# Side-chain swaps in a minibinder for polyribonucleotide nucleotidyltransferase

Target, from the polyribonucleotide nucleotidyltransferase of an Erysipelotrichia bacterium: MIMDIVREAKVGEDFEGEVVRVEDYGAFVRLFGEVDGLCHVSRLGWDYINKASDVVKVGDKLKVRVIEIDDHGKVKVSHREFEEKPADYVERPAKVEHTDRPDNFHKGPRKFHK

Starting binder, a helical protein of 81 residues: SREEMERAARRLYRLVERARRLVERAGPEEAARIYRRYSKIILRRARRIVKRFGVEDLENDIAWRLYEIAKIVDRKRRAAQ

The site is a set of target strands, with Tyr25 on a neighboring loop. Hydrophobic Phe28 and Leu38 lie among charged residues such as Arg21, Glu23, Asp36, Lys74 and Lys76. The binder meets this surface mainly with its third helix.

All complexes here are computed models, and every binding outcome is predicted from them, not measured. Each mutant carries swaps in the binder and is compared with the working design, the best one so far.

## R10F and Y67L

Binder Arg10, in helix 1, grazes target Phe112. Tyr67, in helix 3, rests against the target's Arg21, Phe28 and Asp36 and hydrogen-bonds to Asp36. What do R10F and Y67L together do to affinity?

Predicted affinity falls sharply, and the mutant has no reliable docked position. Leucine lacks tyrosine's ring and hydroxyl, a likely cause, though R10F may contribute.

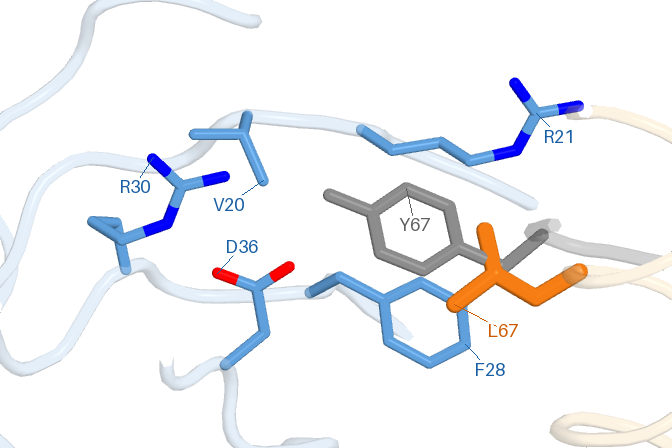
Y67L near target Arg21, Phe28 and Asp36, with the old side chain gray, the new one orange and target residues blue. The close-ups each come from a single predicted structure, whose polar contacts are dashed; the text follows the consensus of the predictions, so the two can differ.

## E6F and W64E

Binder Glu6 has no lasting partner, while Trp64 in helix 3 covers target Phe28, Asp36, Gly37, Leu38 and Lys74. Where should the E6F and W64E mutant rank against the working design?

It ranks far below in predicted binding, with no trustworthy placement. Trading a broad ring for a negative charge near target Asp36 is the likelier culprit, but the swaps are not separated.

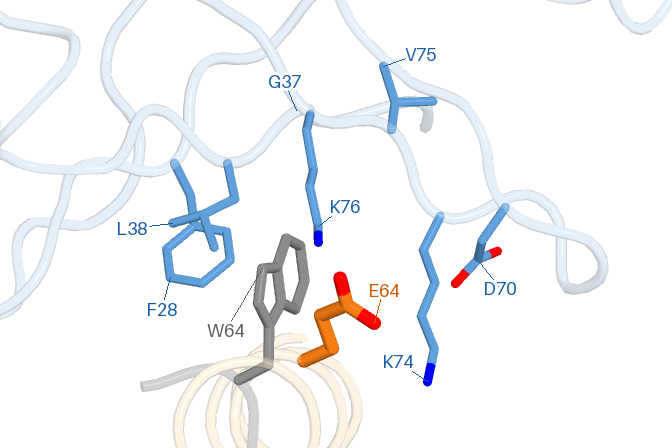
W64E with target Phe28, Gly37, Leu38 and Lys74.

## N60F

Binder Asn60, a turn before Trp64, only brushes target Leu38 and Lys76. Does N60F improve or worsen binding?

It improves predicted binding and joins the working design. The binder repositions, and Phe60 settles against both residues. Its ring probably covers the leucine and the lysine's hydrocarbon stem better than a small amide can.

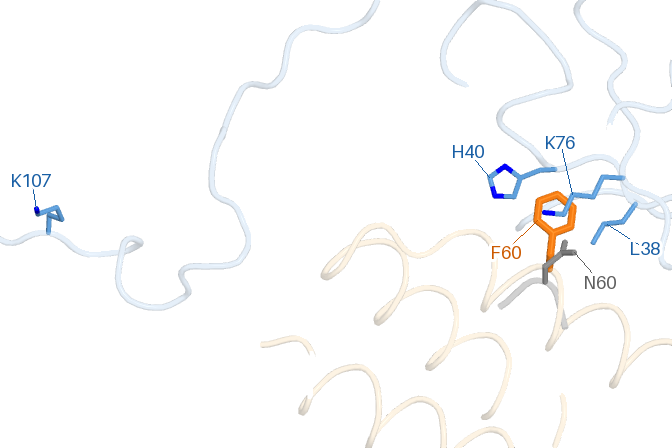
N60F beside target Leu38, His40 and Lys76.

## Y13R and E59L

Binder Tyr13 in helix 1 makes no consistent contact, and Glu59 in helix 3 leans on target Tyr25. How do Y13R and E59L affect affinity?

Predicted affinity increases, and both swaps are carried forward. Neither new residue holds a target contact, though binder Ala70 regains its starting contact with target Arg21. The contacts do not clearly explain the gain, and neither swap can take sole credit.

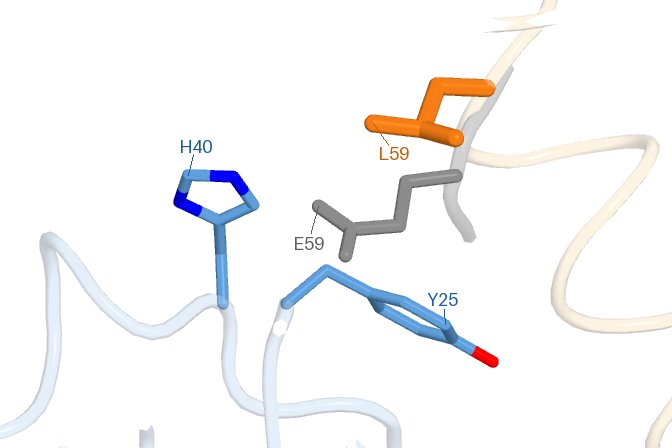
E59L with target Tyr25 and His40.

## Y67T

Binder Tyr67 still lies against target Arg21, Phe28 and Asp36. How should Y67T rank against the working design?

It comes far below in predicted binding and cannot be docked with confidence. Threonine has a hydroxyl, but probably holds it too near the backbone to reach target Asp36, and offers no ring.

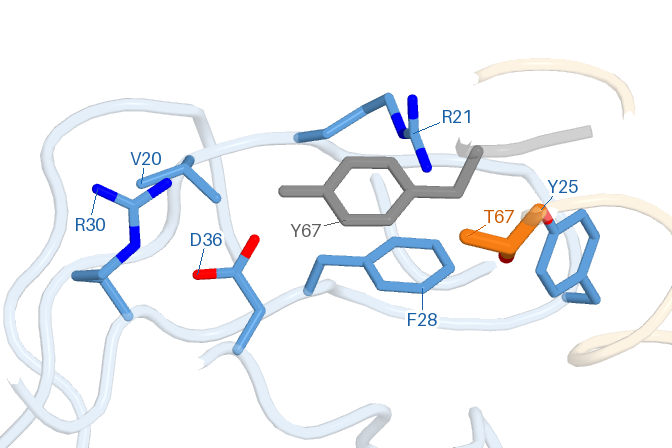
Y67T with target Arg21, Phe28, Arg30 and Asp36.

## K51R

Binder Lys51, in helix 2, makes glancing contact with target Arg101. Is K51R a help or a hindrance?

It is neither: predicted binding is about the same, and Lys51 stays. Arg51 finds no regular partner, so this charge-preserving swap seems peripheral to the interface.

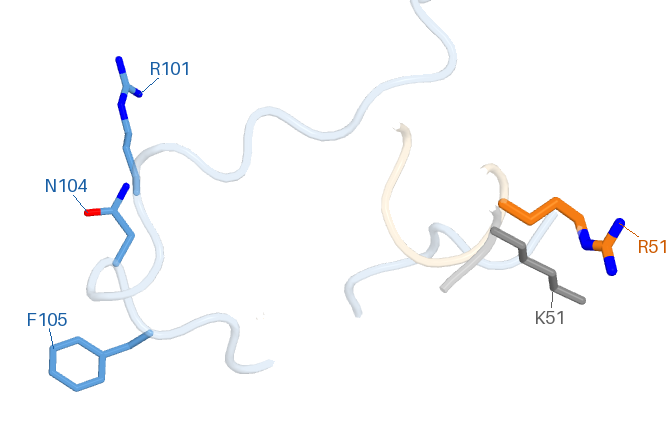
K51R with target Arg101, Asn104 and Phe105.

## W64Y and Y67R

Binder Trp64 and Tyr67 share target Phe28 and Asp36, with Trp64 extending to Leu38 and Tyr67 to Arg21. What is the effect of W64Y with Y67R on affinity?

Predicted affinity drops steeply, and no dependable arrangement emerges. Tyrosine covers less surface than tryptophan, while arginine would bring positive charge near target Arg21. Either or both could be responsible.

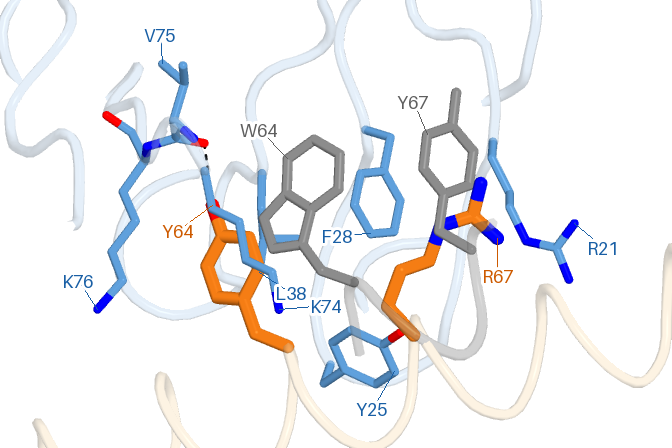
W64Y and Y67R with target Arg21, Phe28, Leu38 and Lys74.

## Y35V and E68R

Binder Tyr35, in helix 2, touches and hydrogen-bonds to target Arg21. Binder Glu68, in helix 3, forms a salt bridge with target Lys74. Where does the Y35V and E68R mutant rank?

It is predicted to bind far less well than the working design. Val35 loses touch with the target, and Arg68 only skims target His72 and Lys74. Binder Asp61 now pairs with target Lys74, and binder Lys71 pairs with target Asp36 but also approaches the like-charged Arg30. The new bridges apparently cannot offset the losses, which may come from either swap.

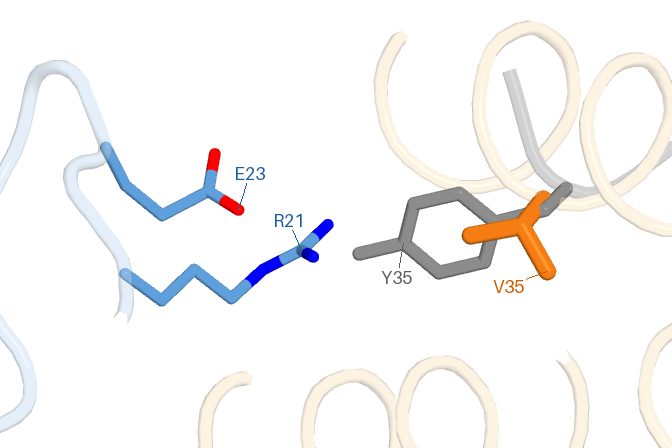
Y35V with target Arg21 and Glu23.

## F60I

In the working design, binder Phe60 now spans target Leu38, Asp70, Lys74, Val75 and Lys76. Does F60I strengthen or weaken binding?

It greatly weakens predicted binding. The binder moves, leaving Ile60 against only target Leu38 and His40, and a new hydrogen bond from binder Glu56 to that histidine does not compensate. A broad, flat ring seems to matter beyond hydrophobicity alone.

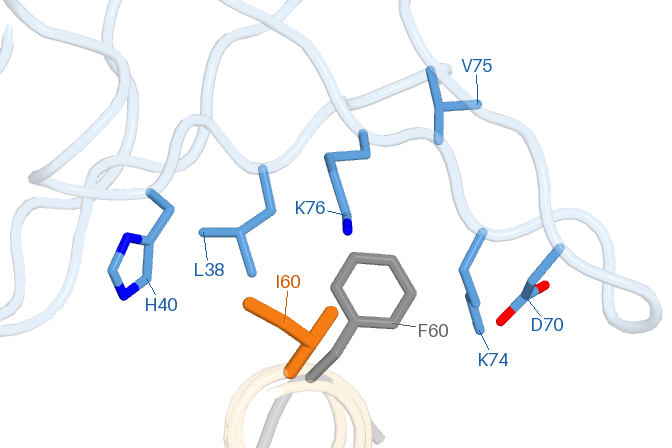
F60I with target Leu38, His40, Asp70, Lys74, Val75 and Lys76.

## A63Y

Binder Ala63, in helix 3, sits against target Tyr25. How does A63Y change affinity?

Predicted affinity rises, and the working design takes up the swap. Tyr63 reaches target Leu38 as well as Tyr25, plausibly filling space that alanine leaves open. Binder Tyr35 also gains a hydrogen bond to target Glu23, and binder Asp74 a salt bridge to target Arg21.

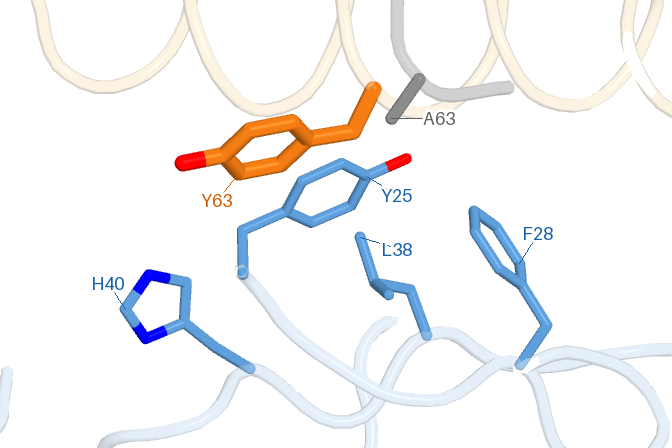
A63Y with target Tyr25, Phe28, Leu38 and His40.

## Y67M

Binder Tyr67 retains its hydrogen bond to target Asp36 and its contact with Arg21 and Phe28. How should Y67M rank against the working design?

It falls far below in predicted binding. In a displaced complex, Met67 touches target Arg21, Glu23, Tyr25 through Phe28, and Leu38. Other contacts form too, including a bridge from binder Asp61 to target Lys74, but both Met67 and Trp64 are out of touch with target Asp36. Wider contact seems a poor substitute for tyrosine's specific fit.

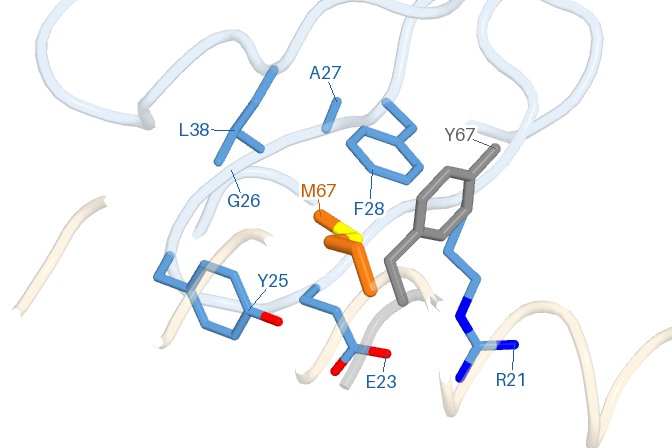
Y67M with target Arg21, Glu23, Tyr25, Phe28 and Leu38.

## E56S

Binder Glu56, in helix 3, has no persistent target partner. Can you tell whether E56S improves or worsens binding?

It looks neutral in the prediction and is not kept. Although the binder shifts, Ser56 is equally unengaged, suggesting that this charge contributes little.

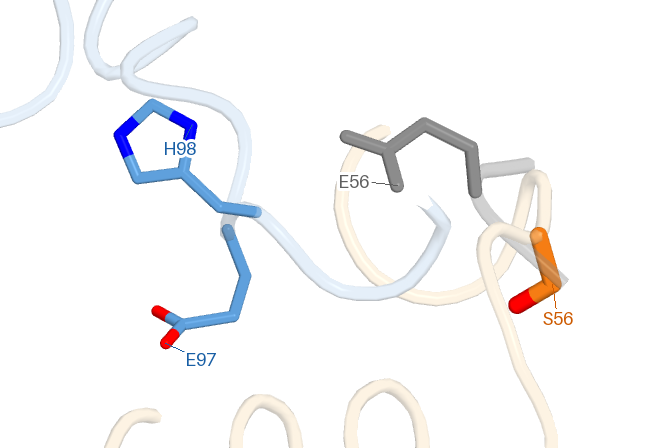
E56S with target Glu97 and His98.

## E68L

Binder Glu68 now touches target Lys74 only lightly. What does E68L do to affinity?

Predicted affinity decreases. The binder changes position, and Leu68 holds no target contact. Even a loose attraction between glutamate and lysine may be useful, which would also fit the earlier mutant containing E68R.

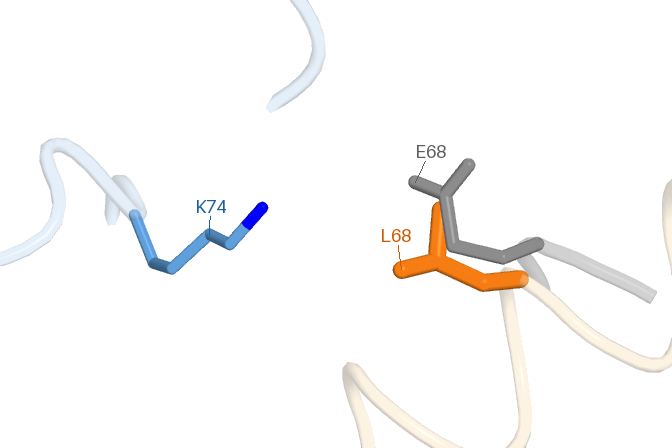
E68L with target Lys74.

## K51T

Binder Lys51 by now has no regular contact with the target. Where should K51T rank against the working design?

The two are about level in predicted binding, and lysine stays. The binder's placement changes, but Thr51 also lacks a partner. As with arginine, the position appears tolerant.

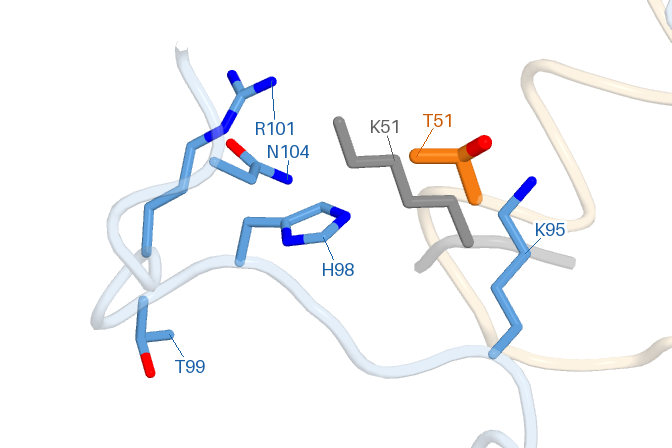
K51T with target Lys95, His98, Arg101 and Asn104.

## R47K and V50I

Neither Arg47 nor Val50, in binder helix 2, consistently touches the target. Do R47K and V50I together improve or worsen binding?

They worsen predicted binding. Both new residues remain unengaged, yet the salt bridge from binder Asp74 to target Arg21 disappears. The contacts do not show how either swap would cause that distant loss.

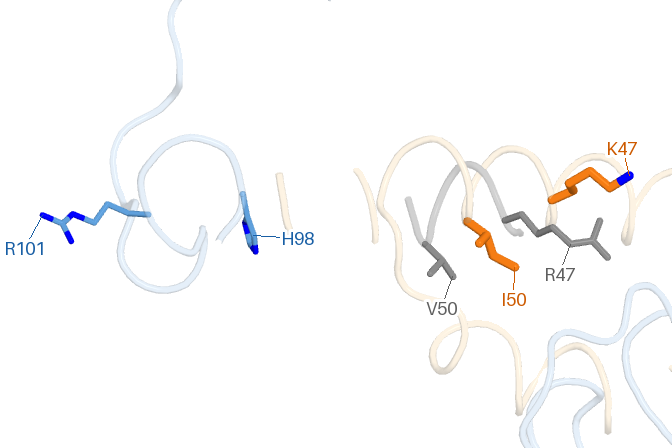
R47K and V50I with target His98 and Arg101.

## Y67Q

Binder Tyr67 lies against target Arg21 and Phe28 while bonding to Asp36. How does affinity respond to Y67Q?

Predicted affinity decreases greatly. With the binder reseated, Gln67 touches target Arg21 and Phe28 and hydrogen-bonds to the arginine, but misses Asp36. Taken with the other replacements here, this suggests that the site favors a rigid ring that delivers a hydroxyl to the aspartate.

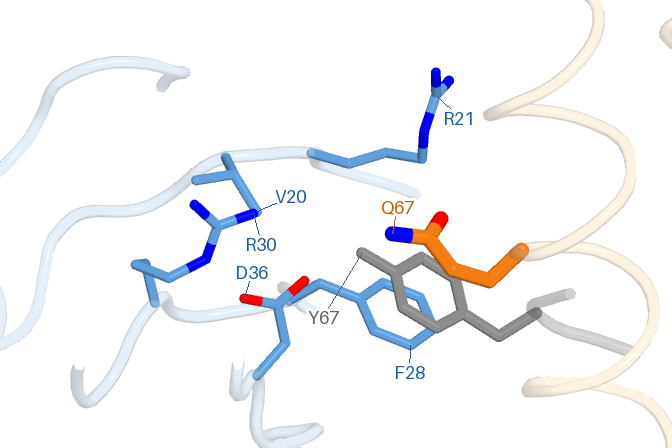
Y67Q with target Arg21, Phe28, Arg30 and Asp36.

## F60K

Binder Phe60 covers the target patch formed by Leu38, Asp70 and Lys74 through Lys76. How should F60K rank against the working design?

It ranks below in predicted binding. The complex rearranges, and Lys60 trades that patch for a salt bridge with target Glu68. The loss is smaller than with isoleucine, perhaps because the bridge partly makes up for the missing ring.

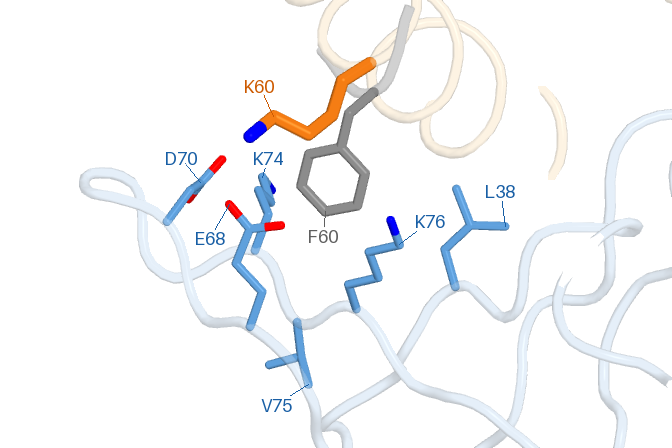
F60K with target Leu38, Glu68, Asp70, Lys74 and Lys76.

## Y63F

Binder Tyr63 nestles against target Tyr25 and Leu38. Does Y63F help or harm binding?

It harms predicted binding, so tyrosine stays. Phe63 touches the same two residues, though the binder sits differently. The hydroxyl seems to matter, but the contacts do not reveal why.

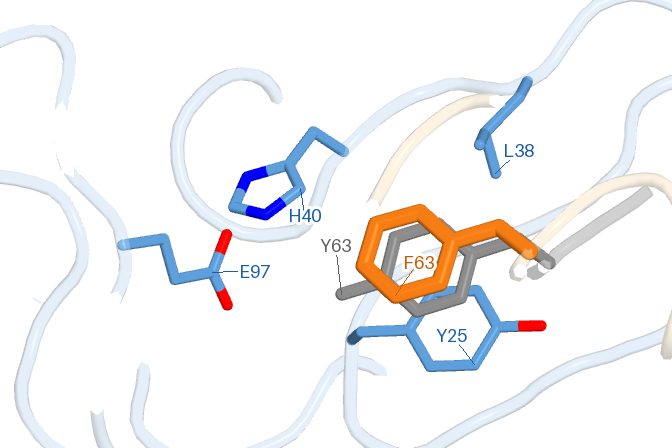
Y63F with target Tyr25, Leu38 and His40.

## What the target wants from a binder

The best design carries Y13R, E59L, N60F and A63Y. It is predicted to bind far better than the starting binder, and its interface is modelled with confidence.

Final sequence: SREEMERAARRLRRLVERARRLVERAGPEEAARIYRRYSKIILRRARRIVKRFGVEDLLFDIYWRLYEIAKIVDRKRRAAQ

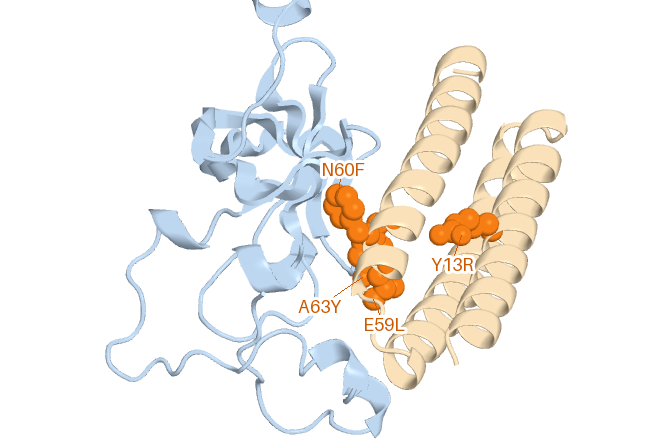
The final complex, with the target pale blue, the binder pale orange and side chains that differ from the start as orange spheres.

The predictions favor a stripe of aromatic side chains along binder helix 3. Position 60 prefers phenylalanine, spread over target Leu38, Asp70 and Lys74 through Lys76. Position 63 prefers tyrosine against target Tyr25 and Leu38. Position 67 needs tyrosine above all the alternatives tried, lying on target Arg21 and Phe28 and hydrogen-bonding to Asp36. Trp64, over target Phe28, Gly37 and Leu38, also appears central, though it is only ever replaced alongside another swap.

Around this stripe, the models favor polar partners: binder Tyr35 for target Glu23, binder Asp74 for target Arg21, and binder Glu68 near target Lys74. Binder Leu43 and Ala70 add nonpolar contact with target Tyr25 and Arg21, respectively. Binder positions 51 and 56 tolerate the swaps tried.

The predictions argue against replacing the rings with aliphatic, polar or charged side chains, even when new contacts result, and against removing the hydroxyl at binder position 63 or the acid at 68. Conservative swaps away from the interface also call for care, as the R47K and V50I pair shows.